Q: The target is translation elongation factor-like protein from Candidatus Diapherotrites archaeon.
Target sequence: MDTENVVVEVGEVYNIKGIGIVIGAKIINGVLKPSMKASINGKNAIVRIIEDRGLKLLQARTGENVAVNLYGIERQDIQKGSQIEFT
Starting nanobody, numbered, like the target, straight along the chain: EVQLVESGGGLVQAGGSLRLFCAASGFTVSDADMAWLRQAPGKRREWVALIYSDGSTKYADSVKDRFTISRDNAKNTVSLQMNSLKPEDTAIYFCARYIGPFQYLWGQGTQVTVSS

In silico complex, binder last:
């Protein structure tokens, strides 16, 4: 696997006071890392923090379920059950 | 009422060891995902060690092999054994319970100061 593209499936979507938009994410393909970007509704969603039940992660691999804090979007831009491609 | 009370902090020389304790009330520690976090002066709070309800543990790279998180289910406590302490370990250490994405319930913290 040599692609930069990462696909996640969106679980619950939260707008958490003091933090912003957070999604539950199952990594479907690739390795998700902070600073990766996705185009969602013409907006540039940026991965800020990846967390596994309190553990701040440097990355999340295919098959893992994590919480992801996203910058640059609003709650209505993202839907539970959708797939997002990050680069 | 849920409470977390940390103890065991203090002043220690670099290279020394210290053991922190966290007494929990209002819930059973073995049913929870528990953590130690720390906050150094002027810095953001960072995670240090986690013990999940199933007993598995994770550590920040900066403390791996030097710190050990454990729990005593009979006393309903969580501990952090800190060995080979360095001045950069100086911080307020917080016991915490994970309650949701990016959310913890915290204790008041205990100061650890490592002098050179």
């Amino acid at each position: 696997m040599d692609t930069e593209n990462v696909v996640v499936e969106v679980g619950e979507v939260y707008n958490i006071k003091g933090i912003g938009i957070v999604i539950g994410a199952k990594i479907i393909n690739g390795v998700l890392k902070p600073s990766m970007k996705a185009s969602i509704n013409g907006k540039n969603a940026i991965v800020r923090i990846i967390e596994d039940r309190g553990l701040k992660l440097l990355q999340a691999r295919t098959g893992e379920n994590v919480a992801v804090n996203l910058y640059g979007i609003e709650r209505q831009d993202i839907q539970k059950g959708s797939q997002i491609e990050f680069t | 009422e849920v409470q977390l009370v940390e103890s065991g902090g203090g002043l220690v020389q670099a290279g020394g060891s210290l053991r922190l304790f966290c007494a929990a009330s209002g819930f059973t520690v073995s049913d929870a995902d528990m953590a130690w976090l720390r906050q150094a002066p002027g810095k953001r709070r960072e995670w240090v060690a986690l013990i999940y309800s199933d007993g598995s543990t994770k550590y920040a790279d900066s403390v791996k092999d030097r710190f050990t998180i454990s729990r005593d289910n009979a006393k309903n406590t969580v501990s952090l054994q800190m060995n080979s302490l360095k001045p950069e370990d100086t911080a307020i250490y917080f016991c915490a319970r994970y309650i949701g994405p990016f959310q913890y319930l915290w204790g008041q913290g205990t100061q650890v100061t490592v002098s050179s």
Every effect on binding discussed here is a computed prediction, as are the structures; none was measured at the bench. The starting nanobody is the first template. Its Tyr104, in CDR3, lies against the target's Gly54, and its side chain hydrogen-bonds to that residue's backbone. What is the expected effect of Tyr104→Gly on binding?

A: It is expected to diminish binding, by a plain margin. The model finds no reliable placement for Gly104, so no new contacts can be read. Glycine has no side chain, so it probably gives up both the aromatic surface and the hydrogen bond. The template stays as it was.

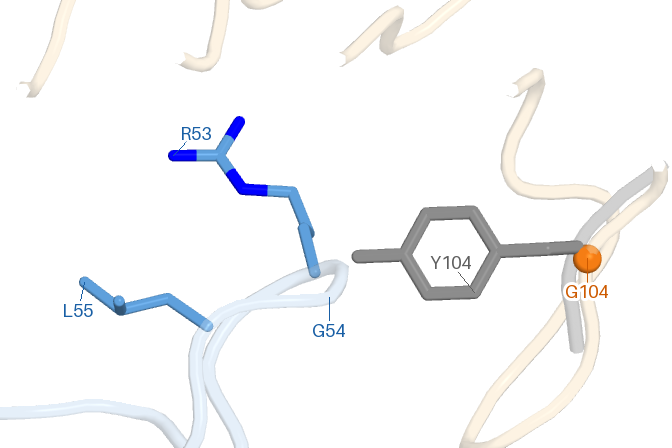
Tyr104→Gly, with the old side chain gray, the new one orange, and target residues Arg53, Gly54 and Leu55 blue. Here and below, any dashes link polar atoms that lie close in one sampled model; the text goes by what most predictions agree on, which may be fewer bonds.

Q: Staying at Tyr104, with the same contacts to the target's Gly54, does the Tyr104→Val mutant enhance predicted binding?

A: No, it is predicted to reduce binding, again plainly. Val104 has no dependable modelled position either. Valine does bring a greasy side chain, but a small one with no ring and no hydroxyl, which is likely too little to replace tyrosine here. The template is unchanged.

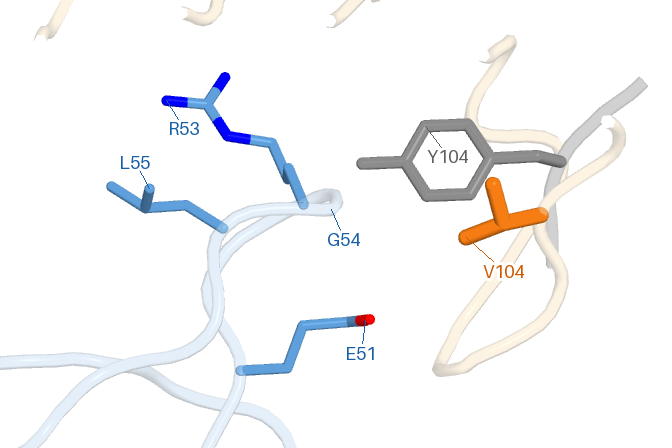
Tyr104→Val beside target residues Glu51, Arg53, Gly54 and Leu55.

Q: Now a double mutant, Gly100→Phe/Tyr104→Phe. Both residues are in CDR3. Gly100 has no steady contact with the target, while Tyr104 has the Gly54 contacts already described. Would the pair be a predicted gain or a loss?

A: A gain, and a plain one, by prediction. Phe100 now rests against the target's Tyr14 and Ala67, and Phe104 still covers Gly54, though without the side-chain hydrogen bond. Nearby, the binder's Tyr98 picks up contact with Glu51, and its Pro101 with Ile16 and Val22. The added aromatic surface at 100 probably helps, but the swaps came together, so neither can claim the credit. This double mutant becomes the template.

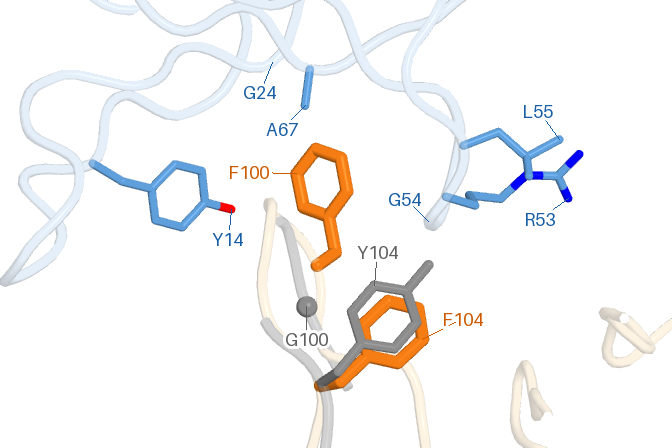
Gly100→Phe/Tyr104→Phe, with target residues Tyr14, Gly24, Arg53, Gly54, Leu55 and Ala67.

Q: In the new template, the binder's Pro101, also in CDR3, touches the target's Tyr14, Ile16 and Val22. What would you expect Pro101→Phe to do to the strength of binding, if anything?

A: Probably weaken it, and the predicted drop is large. Phe101 cannot be placed with confidence, so its contacts are unknown. Phenylalanine is much bulkier than proline, and this greasy spot may not have room for it. The template stays.

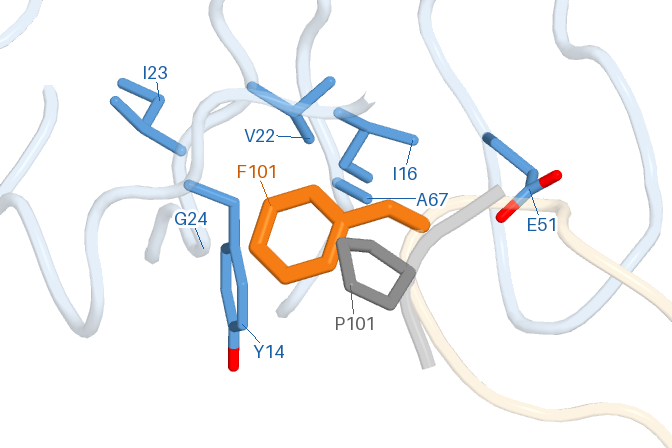
Pro101→Phe, laid onto the earlier design's pose, near target residues Tyr14, Ile16, Val22, Ile23, Gly24, Glu51 and Ala67.

Q: Next door, the binder's Phe102 makes the broadest contact of all, with the target's Val22, Ile49, Glu51, Ala67, Val68 and Asn69. Its backbone also hydrogen-bonds to Glu51. What is the expected effect of Phe102→Ile?

A: Expected to diminish binding, and by a lot. The model gives no trustworthy position for Ile102. Isoleucine is greasy too, but it is shorter than phenylalanine and branched close to the backbone, so it probably fills this wide patch poorly. The template is kept.

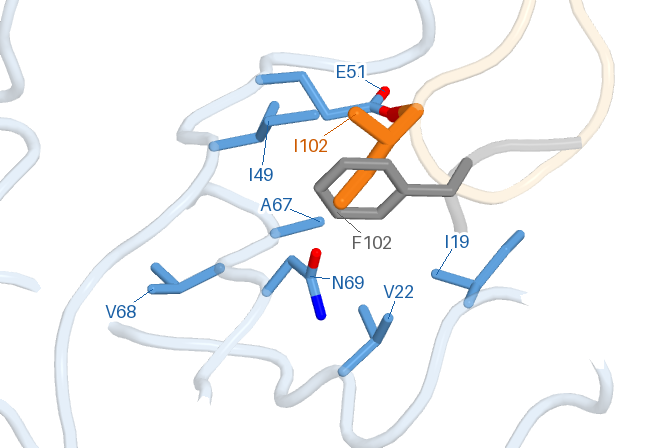
Phe102→Ile among target residues Ile19, Val22, Ile49, Glu51, Ala67, Val68 and Asn69.

Q: Another double mutant: Leu50→Phe/Pro101→Ile. Leu50, in CDR2, touches the target's Leu55, and Pro101 sits against Tyr14, Ile16 and Val22. Does this variant enhance predicted binding?

A: No, it is predicted to reduce binding sharply. Neither new side chain has a reliable modelled position. Both are bulkier than the ones they replace, which may be the trouble, but nothing here separates the two swaps. The template does not change.

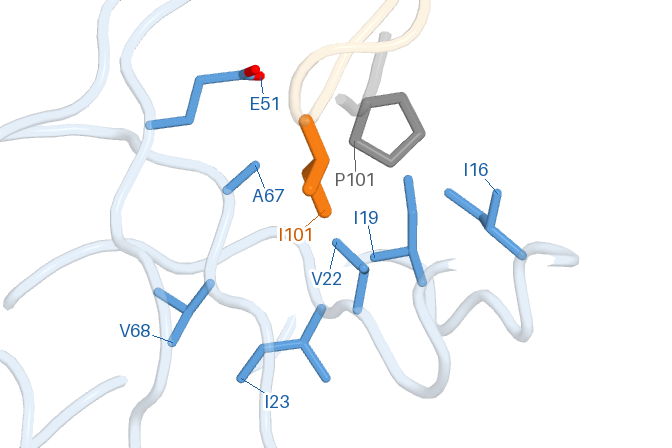
Pro101→Ile, laid onto the earlier design's pose, near target residues Ile16, Ile19, Val22, Ile23, Glu51, Ala67 and Val68.

Q: Consider Tyr98→Phe/Pro101→Arg. The binder's Tyr98, in CDR3, hydrogen-bonds to the target's Glu51 and also touches Arg53 and Gly54. Pro101 has its usual three neighbors, Tyr14, Ile16 and Val22. A predicted gain or a loss?

A: A loss, and a large one, by prediction. Neither Phe98 nor Arg101 settles into a dependable pose. Phenylalanine lacks tyrosine's hydroxyl, and arginine brings charge to a mostly greasy spot. Either could hurt, and the shared result cannot say which does. The template stands.

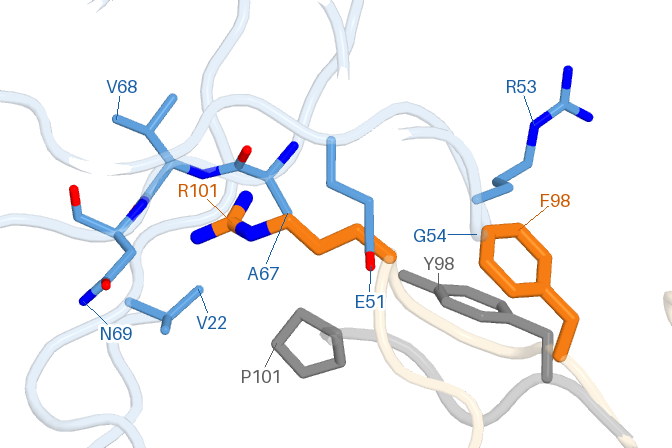
Tyr98→Phe/Pro101→Arg, laid onto the earlier design's pose, with target residues Val22, Glu51, Arg53, Gly54, Ala67, Val68 and Asn69.

Q: Take position 98 alone, then. Tyr98 still bonds to Glu51 and lies along Arg53 and Gly54. What would you expect Tyr98→Met to do to binding?

A: Probably weaken it, with a large predicted drop. Met98 has no confident placement. Methionine is long and greasy, but it has neither ring nor hydroxyl, so the bond to Glu51 is probably lost. The template carries on.

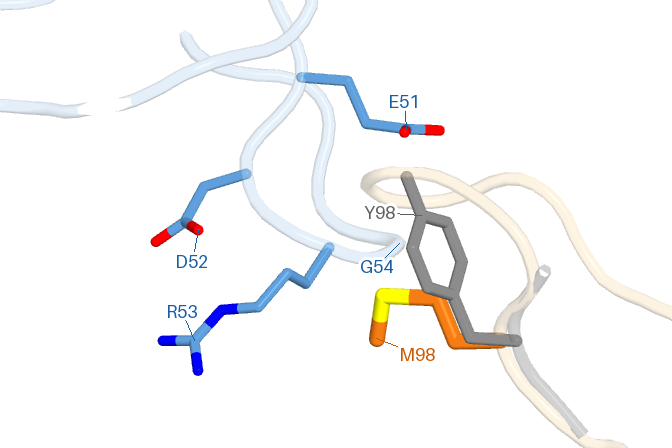
Tyr98→Met, laid onto the earlier design's pose, near target residues Glu51, Asp52, Arg53 and Gly54.

Q: Back to position 100, where the template's Phe100 lies against the target's Tyr14 and Ala67. What is the expected effect of Phe100→Leu?

A: Expected to diminish binding, plainly though not drastically. Leu100 makes no steady contact with the target. Pro101 shifts its contacts a little, gaining Ala67 and losing Ile16. Leucine is smaller and has no aromatic ring, which probably explains the lost contact. Phe100 stays in the template.

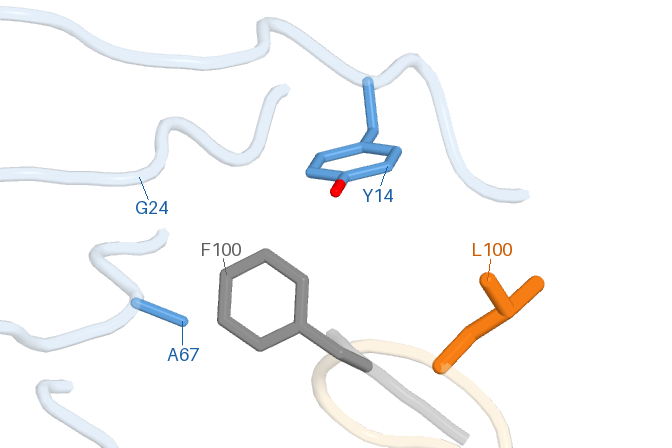
Phe100→Leu beside target residues Tyr14, Gly24 and Ala67.

Q: The template's Phe104 covers the target's Gly54. Does the Phe104→His mutant enhance predicted binding?

A: No, it is predicted to reduce binding, and strongly. His104 cannot be placed reliably. Histidine keeps an aromatic ring, but a smaller and more polar one, which likely covers this spot less well. The template remains.

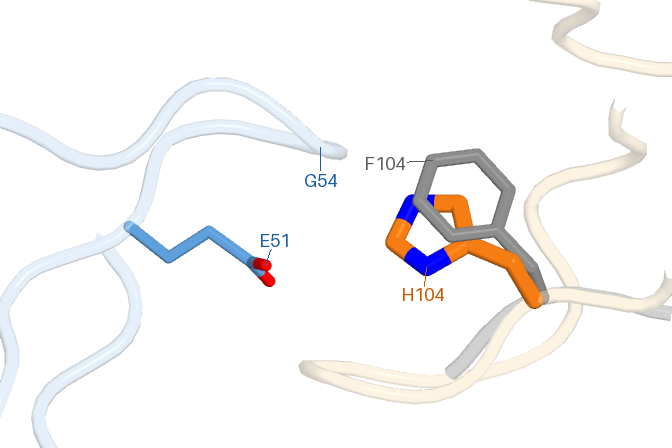
Phe104→His near target residues Glu51 and Gly54.

Q: Position 102 again. Phe102 spreads over Val22, Ile49, Glu51, Ala67, Val68 and Asn69, with its backbone bonded to Glu51. Would Phe102→Met be a predicted gain or a loss?

A: A gain, by a plain predicted margin. Met102 keeps every one of those contacts, including the backbone hydrogen bond, and adds Ile19. Methionine is long, flexible and unbranched, so it can probably follow this greasy surface where isoleucine could not. The template now carries Met102.

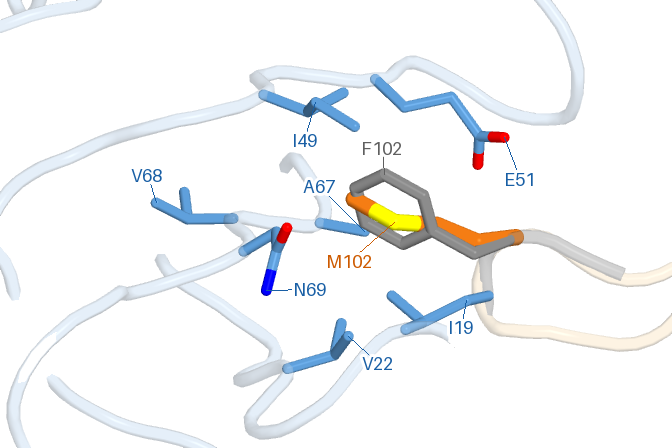
Phe102→Met among target residues Ile19, Val22, Ile49, Glu51, Ala67, Val68 and Asn69.

Q: With Met102 in place, Pro101 still touches Tyr14, Ile16 and Val22. What would you expect Pro101→Phe to do to binding in this new setting?

A: Probably weaken it, again with a large predicted drop. Phe101 still has no trustworthy pose. The changed neighbor makes no difference to the verdict, which fits the idea that the site favors a compact residue. The template is unchanged.

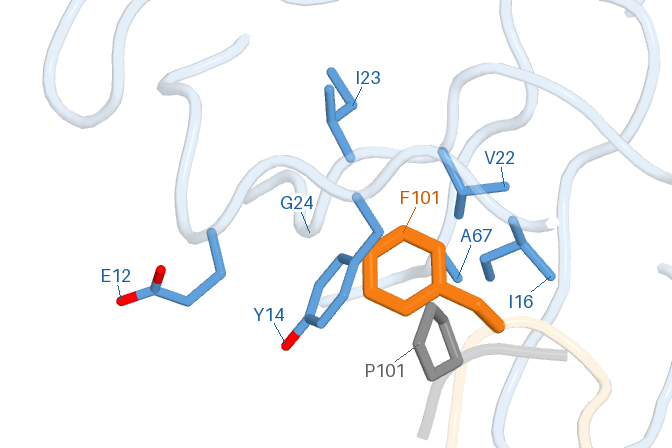
Pro101→Phe in the Met102 template, laid onto the earlier design's pose, near target residues Glu12, Tyr14, Ile16, Val22, Ile23, Gly24 and Ala67.

Q: Over in CDR2, the binder's Tyr52 lies against the target's Arg53. What is the expected effect of Tyr52→Phe?

A: Expected to diminish binding, plainly. Phe52 still lies against Arg53, so the listed contacts don't explain the drop. The swap removes only a hydroxyl, which suggests that this polar group matters in some way. Tyr52 is kept.

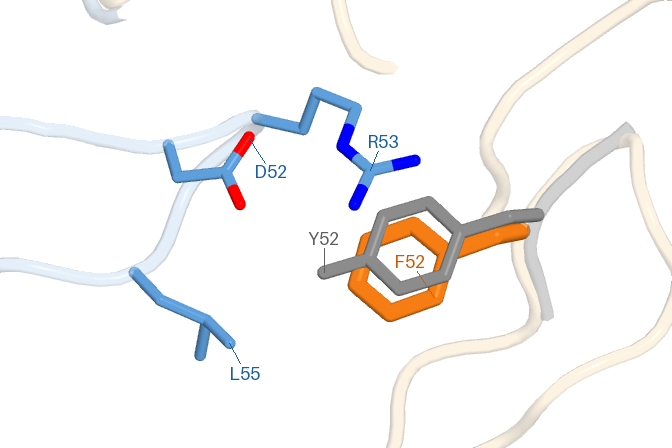
Tyr52→Phe beside target residues Asp52, Arg53 and Leu55.

Q: Also in CDR2, the binder's Lys58 touches the target's Leu55. Does Lys58→Leu enhance predicted binding?

A: No, it is predicted to reduce binding, by a plain margin. Leu58 still touches Leu55, but the binder's Leu50 loses its own contact with that residue. That lost contact may account for some of the drop. A greasier side chain beside a leucine is evidently no guarantee of a better prediction. Lys58 stays.

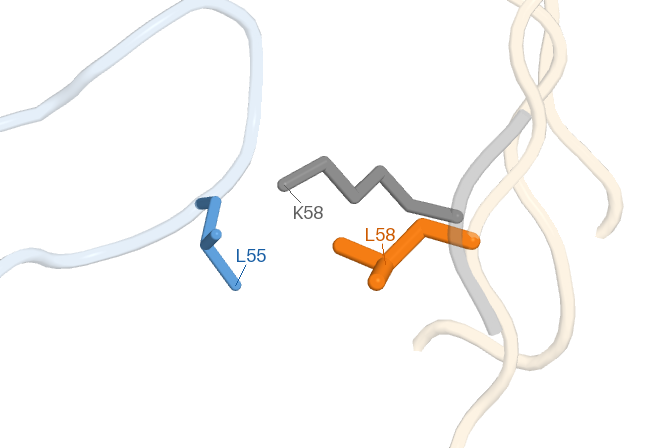
Lys58→Leu beside target residue Leu55.

Q: A double mutant in CDR3: Tyr98→Asp/Gln103→Thr. Tyr98 bonds to Glu51 and touches Arg53 and Gly54, while Gln103 touches the target's Ile16. A predicted gain or a loss?

A: A loss, and a large one, by prediction. Neither new residue has a dependable position. Aspartate puts a negative charge where tyrosine met the negatively charged Glu51, so repulsion is a likely factor. The share due to Gln103→Thr is unknown. The template holds.

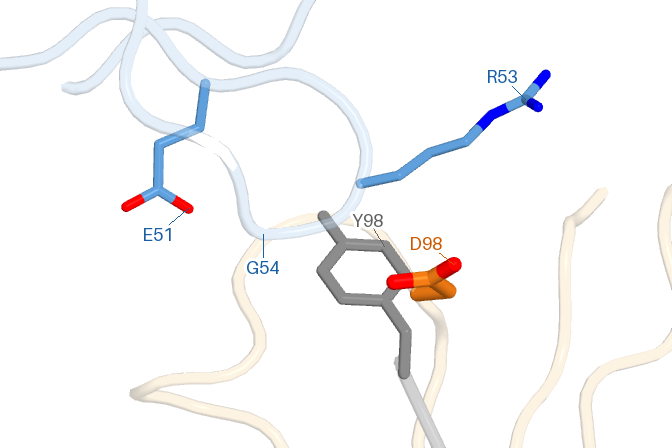
Tyr98→Asp near target residues Glu51, Arg53 and Gly54.

Q: Position 100 once more, with Phe100 against Tyr14 and Ala67. What would you expect Phe100→Trp to do to binding?

A: Probably strengthen it, by a plain predicted margin. Trp100 keeps both contacts, adds Arg53 and Val66, and forms a hydrogen bond to Tyr14. Tryptophan offers a larger aromatic surface than phenylalanine and a polar N–H as well, which probably accounts for the gain. Trp100 joins the template.

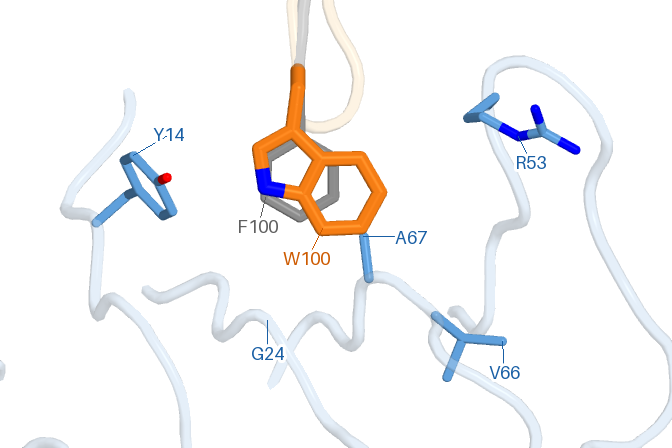
Phe100→Trp with target residues Tyr14, Gly24, Arg53, Val66 and Ala67.

Q: Now that Trp100 is its neighbor, Pro101 still touches Tyr14, Ile16 and Val22. What is the expected effect of Pro101→Phe here?

A: Expected to diminish binding, and by a lot, as in both earlier templates. Phe101 again lacks a reliable pose, and its extra bulk remains the likeliest problem. Pro101 is kept.

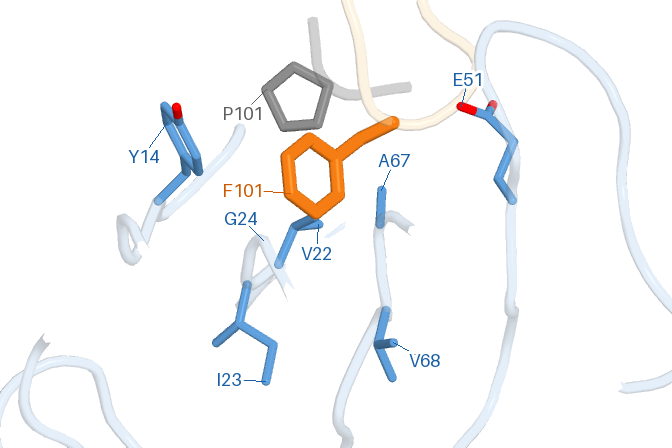
Pro101→Phe in the Trp100 template, laid onto the earlier design's pose, near target residues Tyr14, Val22, Ile23, Gly24, Glu51, Ala67 and Val68.

Q: Tyr98 still holds Glu51 through a hydrogen bond and lies along Arg53 and Gly54. Does the Tyr98→Ala mutant enhance predicted binding?

A: No, it is predicted to reduce binding sharply. Ala98 only grazes Arg53 and Gly54, and the bond to Glu51 is gone. Elsewhere in the binder, Asp33 gains contact with Arg53, but Tyr52 loses a hydrogen bond to that residue's backbone. Alanine is probably just too small to do tyrosine's work. The template stays.

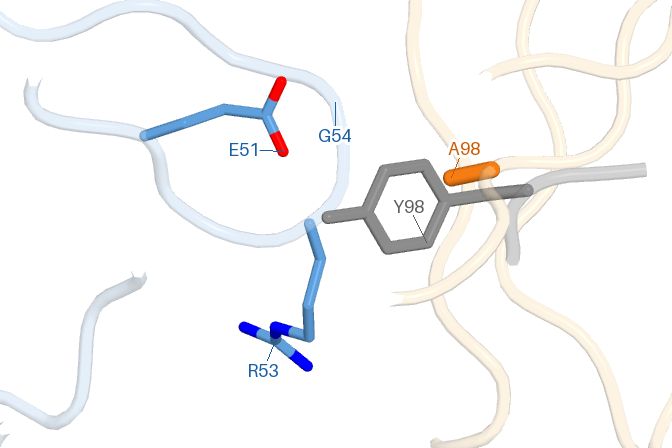
Tyr98→Ala beside target residues Glu51, Arg53 and Gly54.

Q: Which design ends up best, then?

A: The template with Trp100, Met102 and Phe104. It is predicted to bind far better than the starting nanobody, though its modelled interface earns only moderate confidence.
Final nanobody: EVQLVESGGGLVQAGGSLRLFCAASGFTVSDADMAWLRQAPGKRREWVALIYSDGSTKYADSVKDRFTISRDNAKNTVSLQMNSLKPEDTAIYFCARYIWPMQFLWGQGTQVTVSS

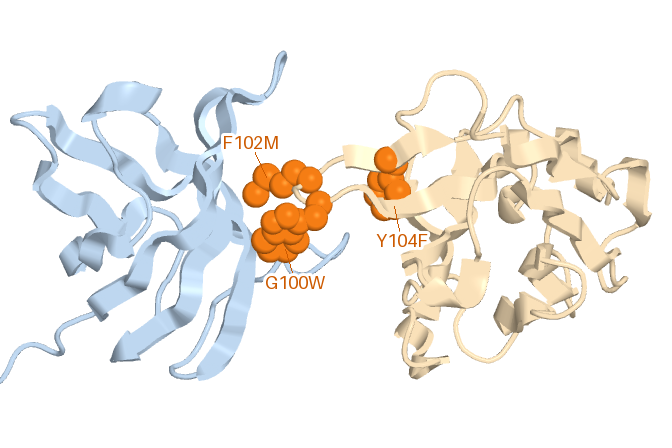
The whole final complex, with the target pale blue, the binder pale orange, and the side chains that differ from the start as orange spheres.

Q: What does this target want from a binder?

A: The predictions favor a CDR3 that lays greasy and aromatic side chains over the target's strands and the loop from Asp52 to Leu55. Position 98 calls for tyrosine, which pairs a ring with a bond to Glu51; every replacement tried there fell sharply, though two of them came with a second swap. Position 100 rewards a large aromatic, with tryptophan ahead of phenylalanine and leucine behind both. Position 101 favors compact proline: phenylalanine failed in three templates, while isoleucine and arginine were tried only alongside other swaps. Position 102 wants a long, flexible, greasy side chain, so methionine beats phenylalanine, and branched isoleucine is best avoided. Position 104 favors a large ring, tyrosine or phenylalanine, over glycine, valine or histidine; those two rings were never compared on their own.

In CDR2, the predictions favor keeping Tyr52 with its hydroxyl and Lys58 beside Leu55. Leu50 and Gln103 were changed only in double mutants, so their own worth stays open.